# Redesigning a minibinder against a DUF4157 protein

The target is a DUF4157 domain-containing protein from *Gemmatimonas aurantiaca*: MSTSKIMVVEGIRVRATTNARVPRAITWLRYLPRRVNDWALRHTGRTPLPEHLRPSRLTLGVTLGVHMRFSEDGPDVSPQLFTHEFQHVLQRKRLGFWEYYRRYLVDLVRDGYDHDHDLEREAREYARDNAARFARYCDMLPRRSGHLNDQQAA

The starting minibinder has 81 residues: SSPSFEIAKRILKIMLKDFGKFAKEVIEEIKEDYEDDDDEEDFRDELMDVVIGLALTLLYPLAVFFYAFFDSDFDDDDDDD

A model of the two together, with the target as the first chain:
Amino acid sequence: MSTSKIMVVEGIRVRATTNARVPRAITWLRYLPRRVNDWALRHTGRTPLPEHLRPSRLTLGVTLGVHMRFSEDGPDVSPQLFTHEFQHVLQRKRLGFWEYYRRYLVDLVRDGYDHDHDLEREAREYARDNAARFARYCDMLPRRSGHLNDQQAA
Amino acid sequence: SSPSFEIAKRILKIMLKDFGKFAKEVIEEIKEDYEDDDDEEDFRDELMDVVIGLALTLLYPLAVFFYAFFDSDFDDDDDDD
Repeated sequence: MSTSKIMVVEGIRVRATTNARVPRAITWLRYLPRRVNDWALRHTGRTPLPEHLRPSRLTLGVTLGVHMRFSEDGPDVSPQLFTHEFQHVLQRKRLGFWEYYRRYLVDLVRDGYDHDHDLEREAREYARDNAARFARYCDMLPRRSGHLNDQQAA
Repeated sequence: SSPSFEIAKRILKIMLKDFGKFAKEVIEEIKEDYEDDDDEEDFRDELMDVVIGLALTLLYPLAVFFYAFFDSDFDDDDDDD
């Protein structure tokens, strides 16, 4: 079951949920054009829709406003993934609702053509450069009882 | 009916069925997360982001659906007129 917690990260109140189902569901919705193309290829020999989503990019986390949702349990969420999603919190706060979703629409139209759009590239670069600073917040993420968070130290 | 019309109906059926299934999962989990006495403001804010995100996620396949339904005339119709 998902587990949710309020955290303060760099002075910002956020909500973090681990073991969430939303990241997978959103990923499946983003695969919709590919599913249509698979059907169409099988029945007509053509693929009428552009490739929409690159799977390597995303399946483990989704951020909606100030709520970061992770499909994995707390100890399994990497500092890079956490920092990536936190940058989306920062982007949403900086740009505001309307500008953020305007850029989301542009990215959505171009996903099959350009797999490295501005907002996502910014989050990836931020995570690459800052993950170590945010590692301590990963220790505060919700976790299931009995998770062995120490096994990799050996 | 014509093959083009049947293909268009099938594509629309696929899009709506899958969209409905996974959009429902998203909304249900969000409602479960806020079943406690959490702040109505937080719930409303996330729900607005979700509704917009879902709407935008559906609009792109629909636009391409219209393209397929009208064959390839979408961008060639005004061929430098």

Two binder helices cover a largely helical site. Helix 1 follows a hydrophobic stretch of the target that includes V22, W28, L29 and W39, while helix 2 meets target L64, F97, Y101 and Y104. Target arginines, including R13, R21, R69 and R92, pair with acidic binder side chains.

All structures and binding outcomes here are computational predictions, not laboratory measurements. Each variant is compared with its parent, the best design so far, and its mutations carry forward only if it improves on that parent.

## 1. Positions 22 and 54

With F to T at position 22 and L to V at position 54, the binder is expected to bind less tightly.

In helix 1, F22 lies against target A25, W28 and L29, and the smaller threonine no longer reaches W28. Position 54, in helix 2, loses only a glancing contact with target L29. The missing aromatic contact is a plausible cause, although the mutations are not tested separately.

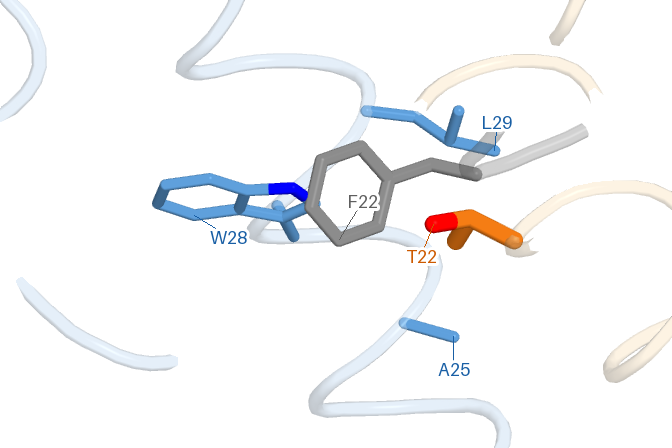
F to T at position 22 beside target A25, W28 and L29, with the old side chain gray, the new one orange and target residues blue. In every panel, a dashed line is a polar contact in that particular model; the text follows the consensus of the predictions, so the two can differ.

## 2. Positions 57 and 72

For T to E at position 57 with S to V at position 72, the computed effect on binding is positive.

In helix 2, T57 touches target L29. The longer, charged glutamate forms a salt bridge with target R30 and hydrogen bonds to target Y104 and Y113. Loop position 72 makes no lasting contact either way, so this polar network probably explains the gain. Both mutations enter the parent.

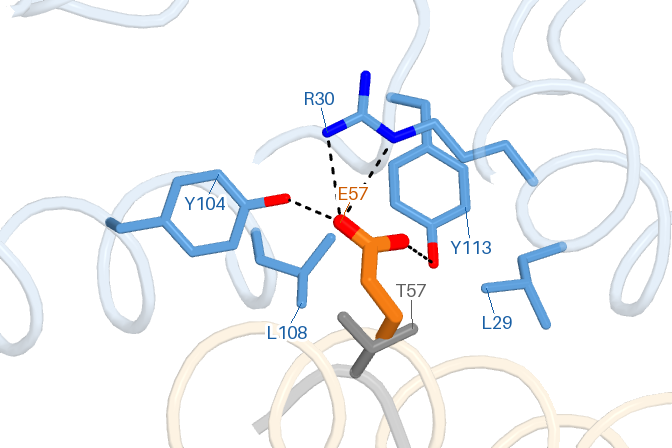
T to E at position 57, with target L29, R30, Y104 and Y113.

## 3. Positions 32 and 33

If the parent takes E to L at position 32 and D to N at position 33, it is predicted to bind less strongly.

Leucine gives up the salt bridge from E32 to target R21. Asparagine replaces the bridge from D33 to target R69 with hydrogen bonds to target S2 and R69. Removing two negative charges from helix 1 seems to suit this arginine-rich surface poorly.

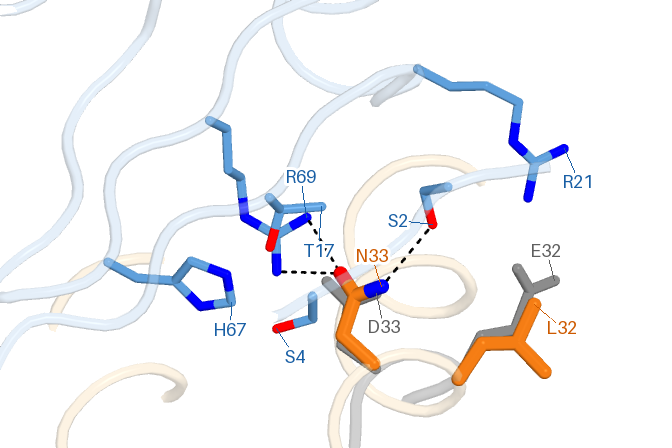
E to L at position 32 and D to N at position 33, with target S2, R21 and R69.

## 4. Positions 57 and 71

Benchmarked against the parent, the variant with E to D at position 57 and D to E at position 71 ranks about equally for predicted binding.

The shorter D57 keeps the bridge to target R30 and the hydrogen bond to target Y113, but loses the bond to Y104. Loop residue 71 lets go of target R46. Charge may matter more than reach at position 57.

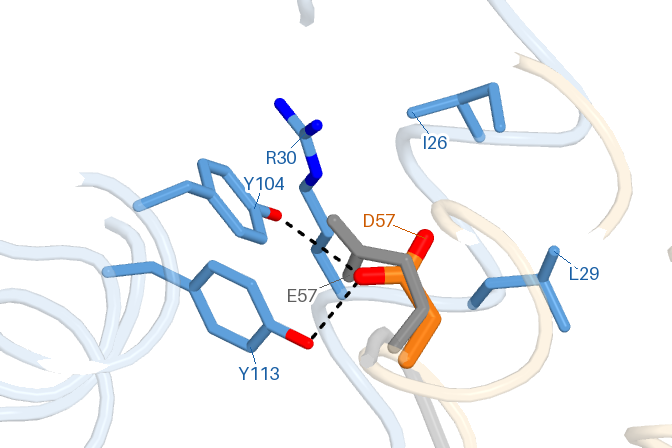
E to D at position 57, near target R30, Y104 and Y113.

## 5. Positions 46 and 54

The modeled complex suggests that E to R at position 46 with L to F at position 54 loosens binding.

E46, in helix 2, touches target L64, hydrogen bonds to H67 and pairs with R69. Arginine loses all of these and sits near the like charge of target R15. Binder F54 makes no stable contact, and the binder shifts position. The charge reversal is the likelier cause.

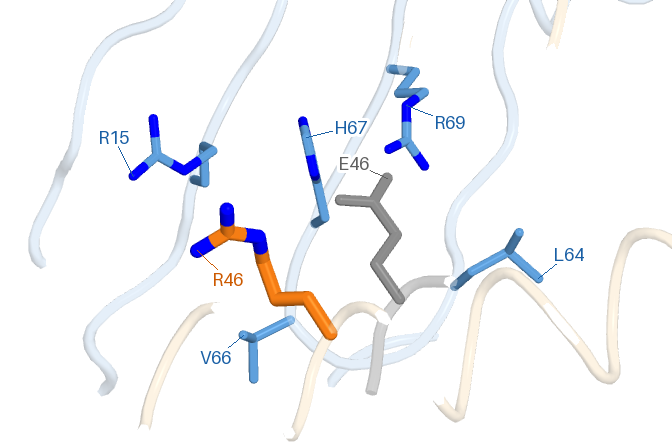
E to R at position 46, among target R15, L64, H67 and R69.

## 6. Positions 32 and 56

Against the parent, E to D at position 32 with L to I at position 56 likely ties on predicted binding.

In helix 2, isoleucine meets target Y101, Y104 and L105 just as leucine does. Binder D32 loses the bridge to target R21, which suggests that this bridge alone contributes little.

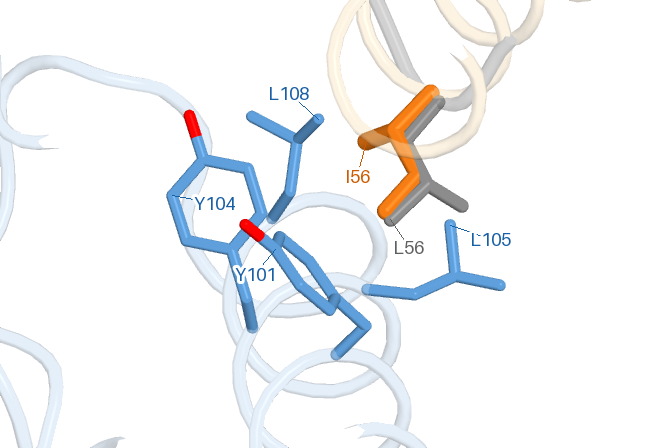
L to I at position 56, facing target Y101, Y104 and L105.

## 7. Positions 42 and 60

With D to Q at position 42 and Y to V at position 60, both in helix 2, the binder is expected to bind about as tightly.

Glutamine trades salt bridges with target R13 and R15 for a hydrogen bond to R15 and contact with target V66. Valine loses target G112 but still touches P33, L108 and Y113, so a smaller hydrophobic side chain appears adequate here.

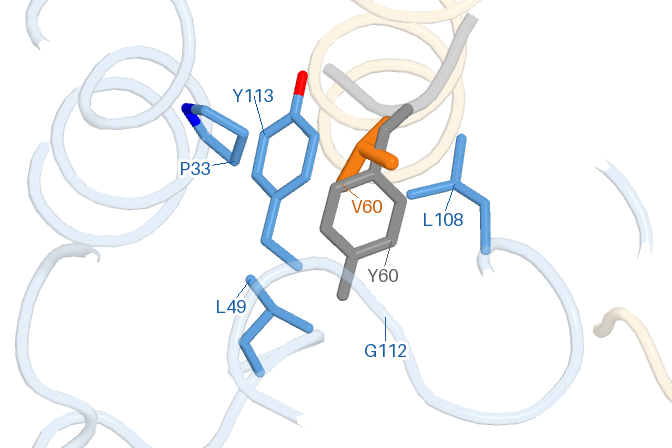
Y to V at position 60, with target P33, L108, G112 and Y113.

## 8. Positions 54 and 57

For L to T at position 54 with E to Y at position 57, the computed effect on binding is strongly negative.

Tyrosine rests against target L29, R30 and Y113 but makes neither the salt bridge nor the hydrogen bonds of glutamate. Bulk seems a poor substitute for charge. Binder T54, now touching target L29, may share the blame, since every variant that replaces L54 has lost ground.

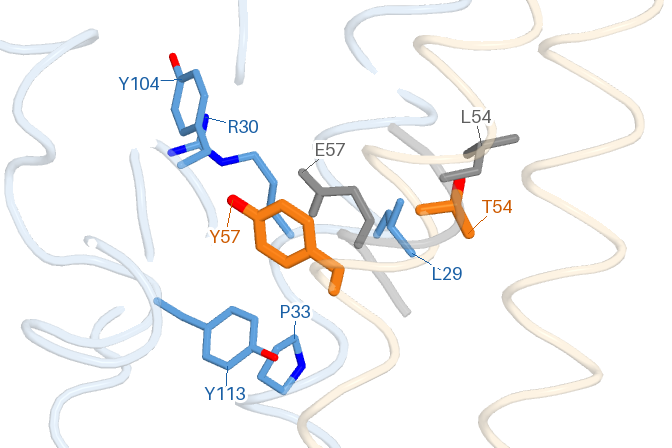
L to T at position 54 and E to Y at position 57, with target L29, R30 and Y113.

## 9. Positions 39 and 69

If the parent takes D to K at position 39 and F to Q at position 69, it is predicted to bind about as strongly.

Loop residue 39 loses its bridge to target R13 and brings positive charge near R15. In helix 2, residue 69 leaves target A40 and T44. The binder shifts and its I7 picks up target W39 and T44, which may compensate, but the contacts do not clearly explain the tie.

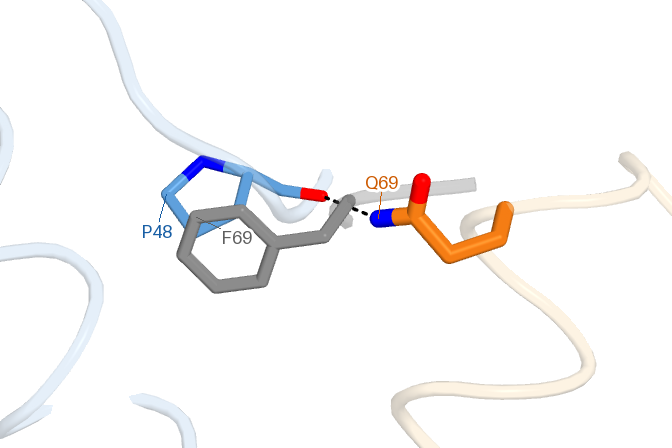
F to Q at position 69 near target P48, with the old binder laid onto the new pose.

## 10. Positions 7 and 22

Compared with the parent, the variant with I to M at position 7 and F to Y at position 22 ranks about level for predicted binding.

Both helix 1 residues keep their partners: target H43 for position 7, and target A25, W28 and L29 for position 22. Together with variant 1, this suggests that an aromatic ring suits position 22, with or without a hydroxyl.

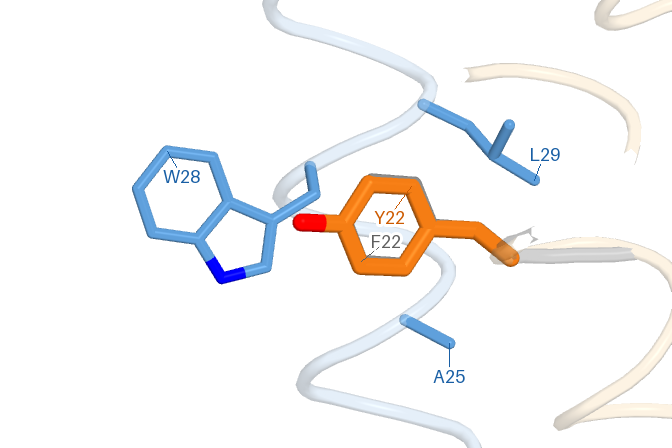
F to Y at position 22, against target A25, W28 and L29.

## 11. Positions 32 and 49

Modeling suggests that E to L at position 32 with D to L at position 49 greatly loosens binding.

D49, in helix 2, sits among target L64, F97 and Y101, a setting that might seem to invite leucine. Leucine keeps those neighbors but cannot form the salt bridge to target R92 or the hydrogen bond to Y101, probably a costly loss. Position 32 also loses its bridge to target R21.

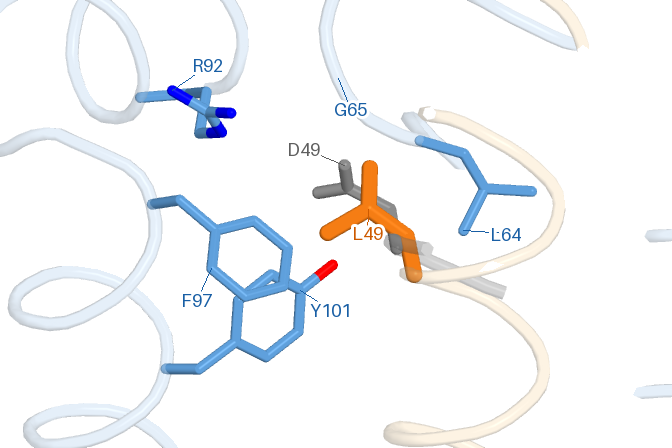
D to L at position 49, among target L64, R92, F97 and Y101.

## 12. Positions 57 and 67

Against the parent, E to T at position 57 with Y to A at position 67 likely loses on predicted binding.

Restoring threonine removes the bridge to target R30 and the hydrogen bond to target Y104. Later in helix 2, A67 keeps a backbone hydrogen bond to target R46 but loses contact with P48. The result again points to an acid at 57, though the missing ring at 67 may contribute.

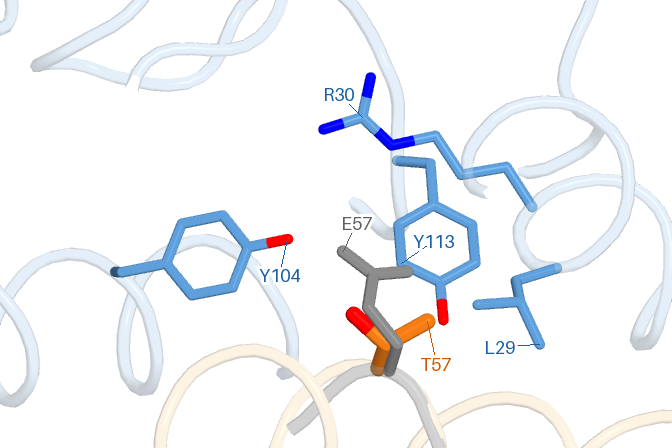
E to T at position 57, with target L29, R30, Y104 and Y113.

## 13. Positions 49 and 71

With D to L at position 49 and D to E at position 71, the binder is expected to bind less tightly.

Here binder E71 preserves the bridge to target R46, while leucine at 49 again gives up the polar links to target R92 and Y101. A second loss, this time with a conservative companion mutation, strengthens the case for aspartate at 49.

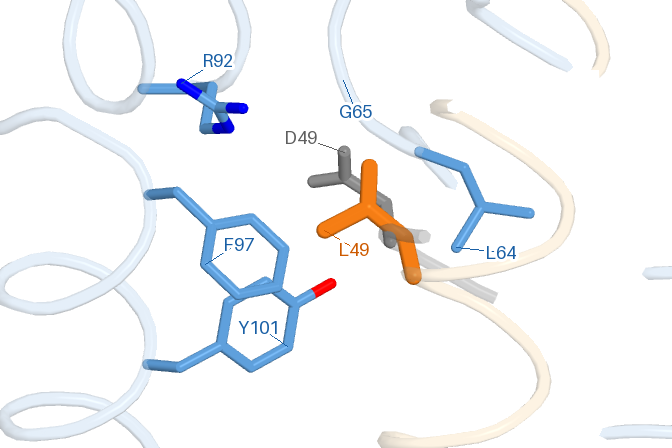
D to L at position 49, beside target R92, F97 and Y101.

## 14. Positions 19 and 39

For F to Y at position 19 with D to N at position 39, the computed effect on binding is positive.

In helix 1, tyrosine touches target L29 as phenylalanine does. N39 only grazes target R13, where aspartate forms a salt bridge, and binder V64 gains contact with target N37. These contacts offer no clear reason for the gain. Both mutations join the parent.

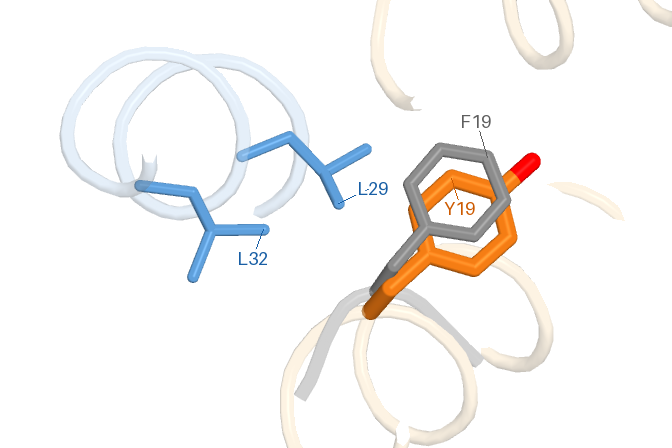
F to Y at position 19, near target L29 and L32.

## 15. Positions 4 and 64

If the parent takes S to I at position 4 and V to Q at position 64, it is predicted to bind less strongly.

Position 4, in helix 1, stays out of the interface. V64, in helix 2, nestles against target V36, N37 and L49. Glutamine instead touches target P33 and hydrogen bonds to the backbone of target L53, and the binder shifts. A longer polar side chain seems ill suited to valine's mostly hydrophobic patch.

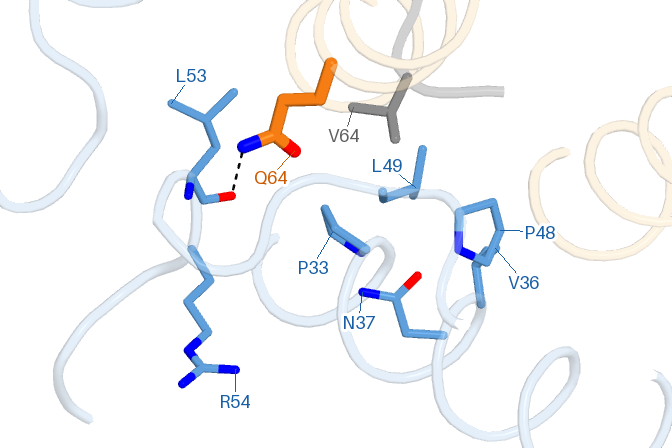
V to Q at position 64, with target P33, V36, N37, L49 and L53.

## 16. Positions 60 and 64

Benchmarked against the parent, the variant with Y to R at position 60 and V to Q at position 64 ranks lower for predicted binding.

Y60 spans target P33, L49, L108, G112 and Y113. Arginine keeps only L108 of these and gains a bridge to target D111, but approaches the positive target R30. Q64 again leaves its patch and the binder shifts, so any separate cost of R60 is unclear.

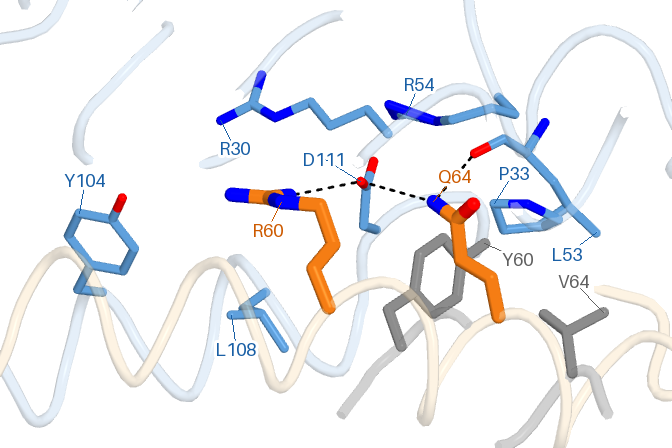
Y to R at position 60 and V to Q at position 64, with target R30, P33, L53, L108 and D111.

## 17. Positions 52 and 66

The modeled complex suggests that I to M at position 52 with F to G at position 66 weakens binding.

Methionine retains isoleucine's contacts with target F97 and Y101, and position 66 has no regular target partner before or after. Yet the binder moves, and its F22 loses target W28. Local contacts do not explain this, but flexible glycine may destabilize helix 2.

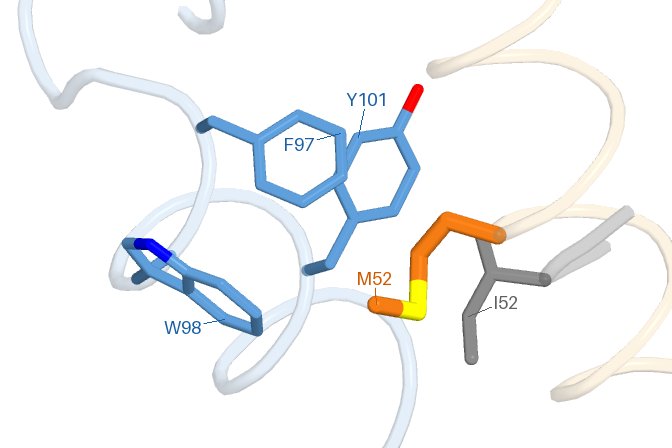
I to M at position 52, beside target F97, W98 and Y101.

## 18. Positions 29 and 64

Against the parent, E to Y at position 29 with V to N at position 64 likely loses on predicted binding.

E29, in helix 1, hydrogen bonds to the backbone of target R21 and V22 and pairs with target R69. Tyrosine merely leans on target R21 and A25. N64 keeps target L49 but loses V36 and N37, and the binder shifts. Either mutation could account for the loss.

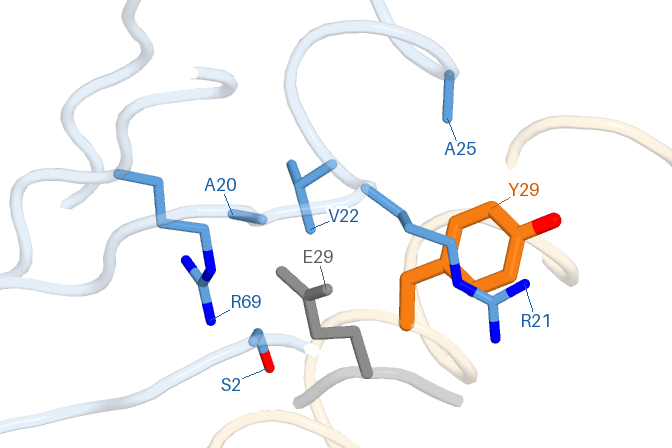
E to Y at position 29, with target R21, V22, A25 and R69.

## 19. Positions 48 and 53

With M to R at position 48 and G to V at position 53, the binder is expected to bind more tightly.

Both sit in helix 2. Arginine touches target F97, as methionine does. G53 makes no lasting contact, whereas valine reaches target L64, Y101 and Y104. Filling this hydrophobic space, and perhaps steadying the helix, plausibly explains the gain, even though binder E57 loses target Y113. Both mutations are kept.

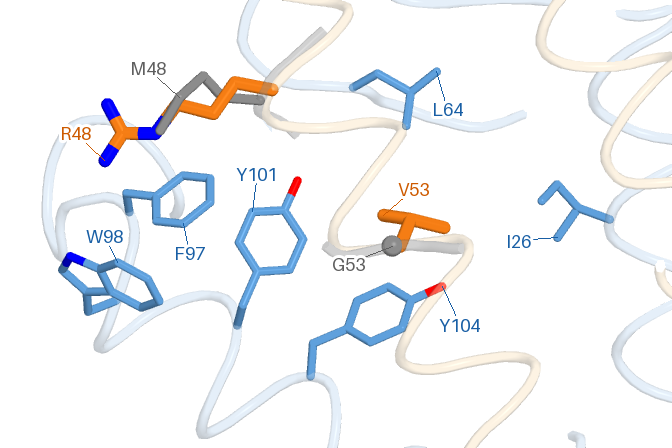
M to R at position 48 and G to V at position 53, with target L64, F97, Y101 and Y104.

## What this target wants

Variant 19 is the best design overall: SSPSFEIAKRILKIMLKDYGKFAKEVIEEIKEDYEDDDNEEDFRDELRDVVIVLALELLYPLAVFFYAFFDVDFDDDDDDD

It carries F to Y at position 19, D to N at 39, M to R at 48, G to V at 53, T to E at 57 and S to V at 72. Its predicted binding is far better than the starting design's, and its interface is modeled with confidence.

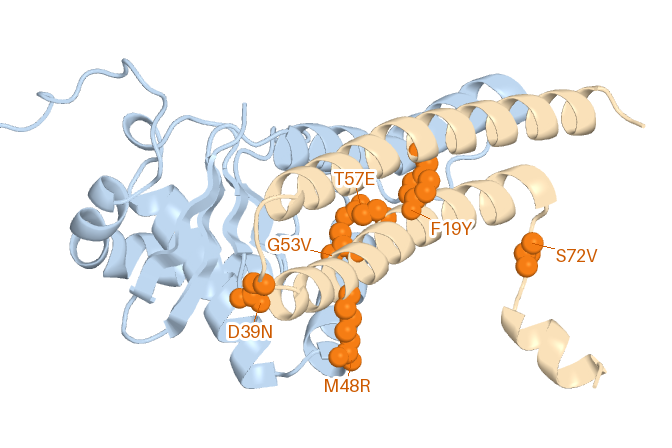
The final complex, with the target pale blue, the binder pale orange and side chains that differ from the start as orange spheres.

Because the mutations come in pairs, each position's role is an inference. The predictions favor acidic binder residues that combine a salt bridge with hydrogen bonding: E29 and E46 facing target R69, D49 facing target R92, and E or D at 57 facing target R30. Binder D33 may also help, while the charges at 39 and 42 appear dispensable.

They also favor close hydrophobic fit: an aromatic ring at binder position 22 against target W28 and L29, valine at 53 against target L64, Y101 and Y104, and valine at 64 against target V36 and L49. Position 56 accepts leucine or isoleucine, and position 60 tyrosine or valine.

The predictions argue against removing or reversing the central acids, even in hydrophobic surroundings, and against polar amides at 64. They also suggest caution in replacing binder L54 or putting glycine at 66, since residues with little target contact may still support the helix that carries the interface.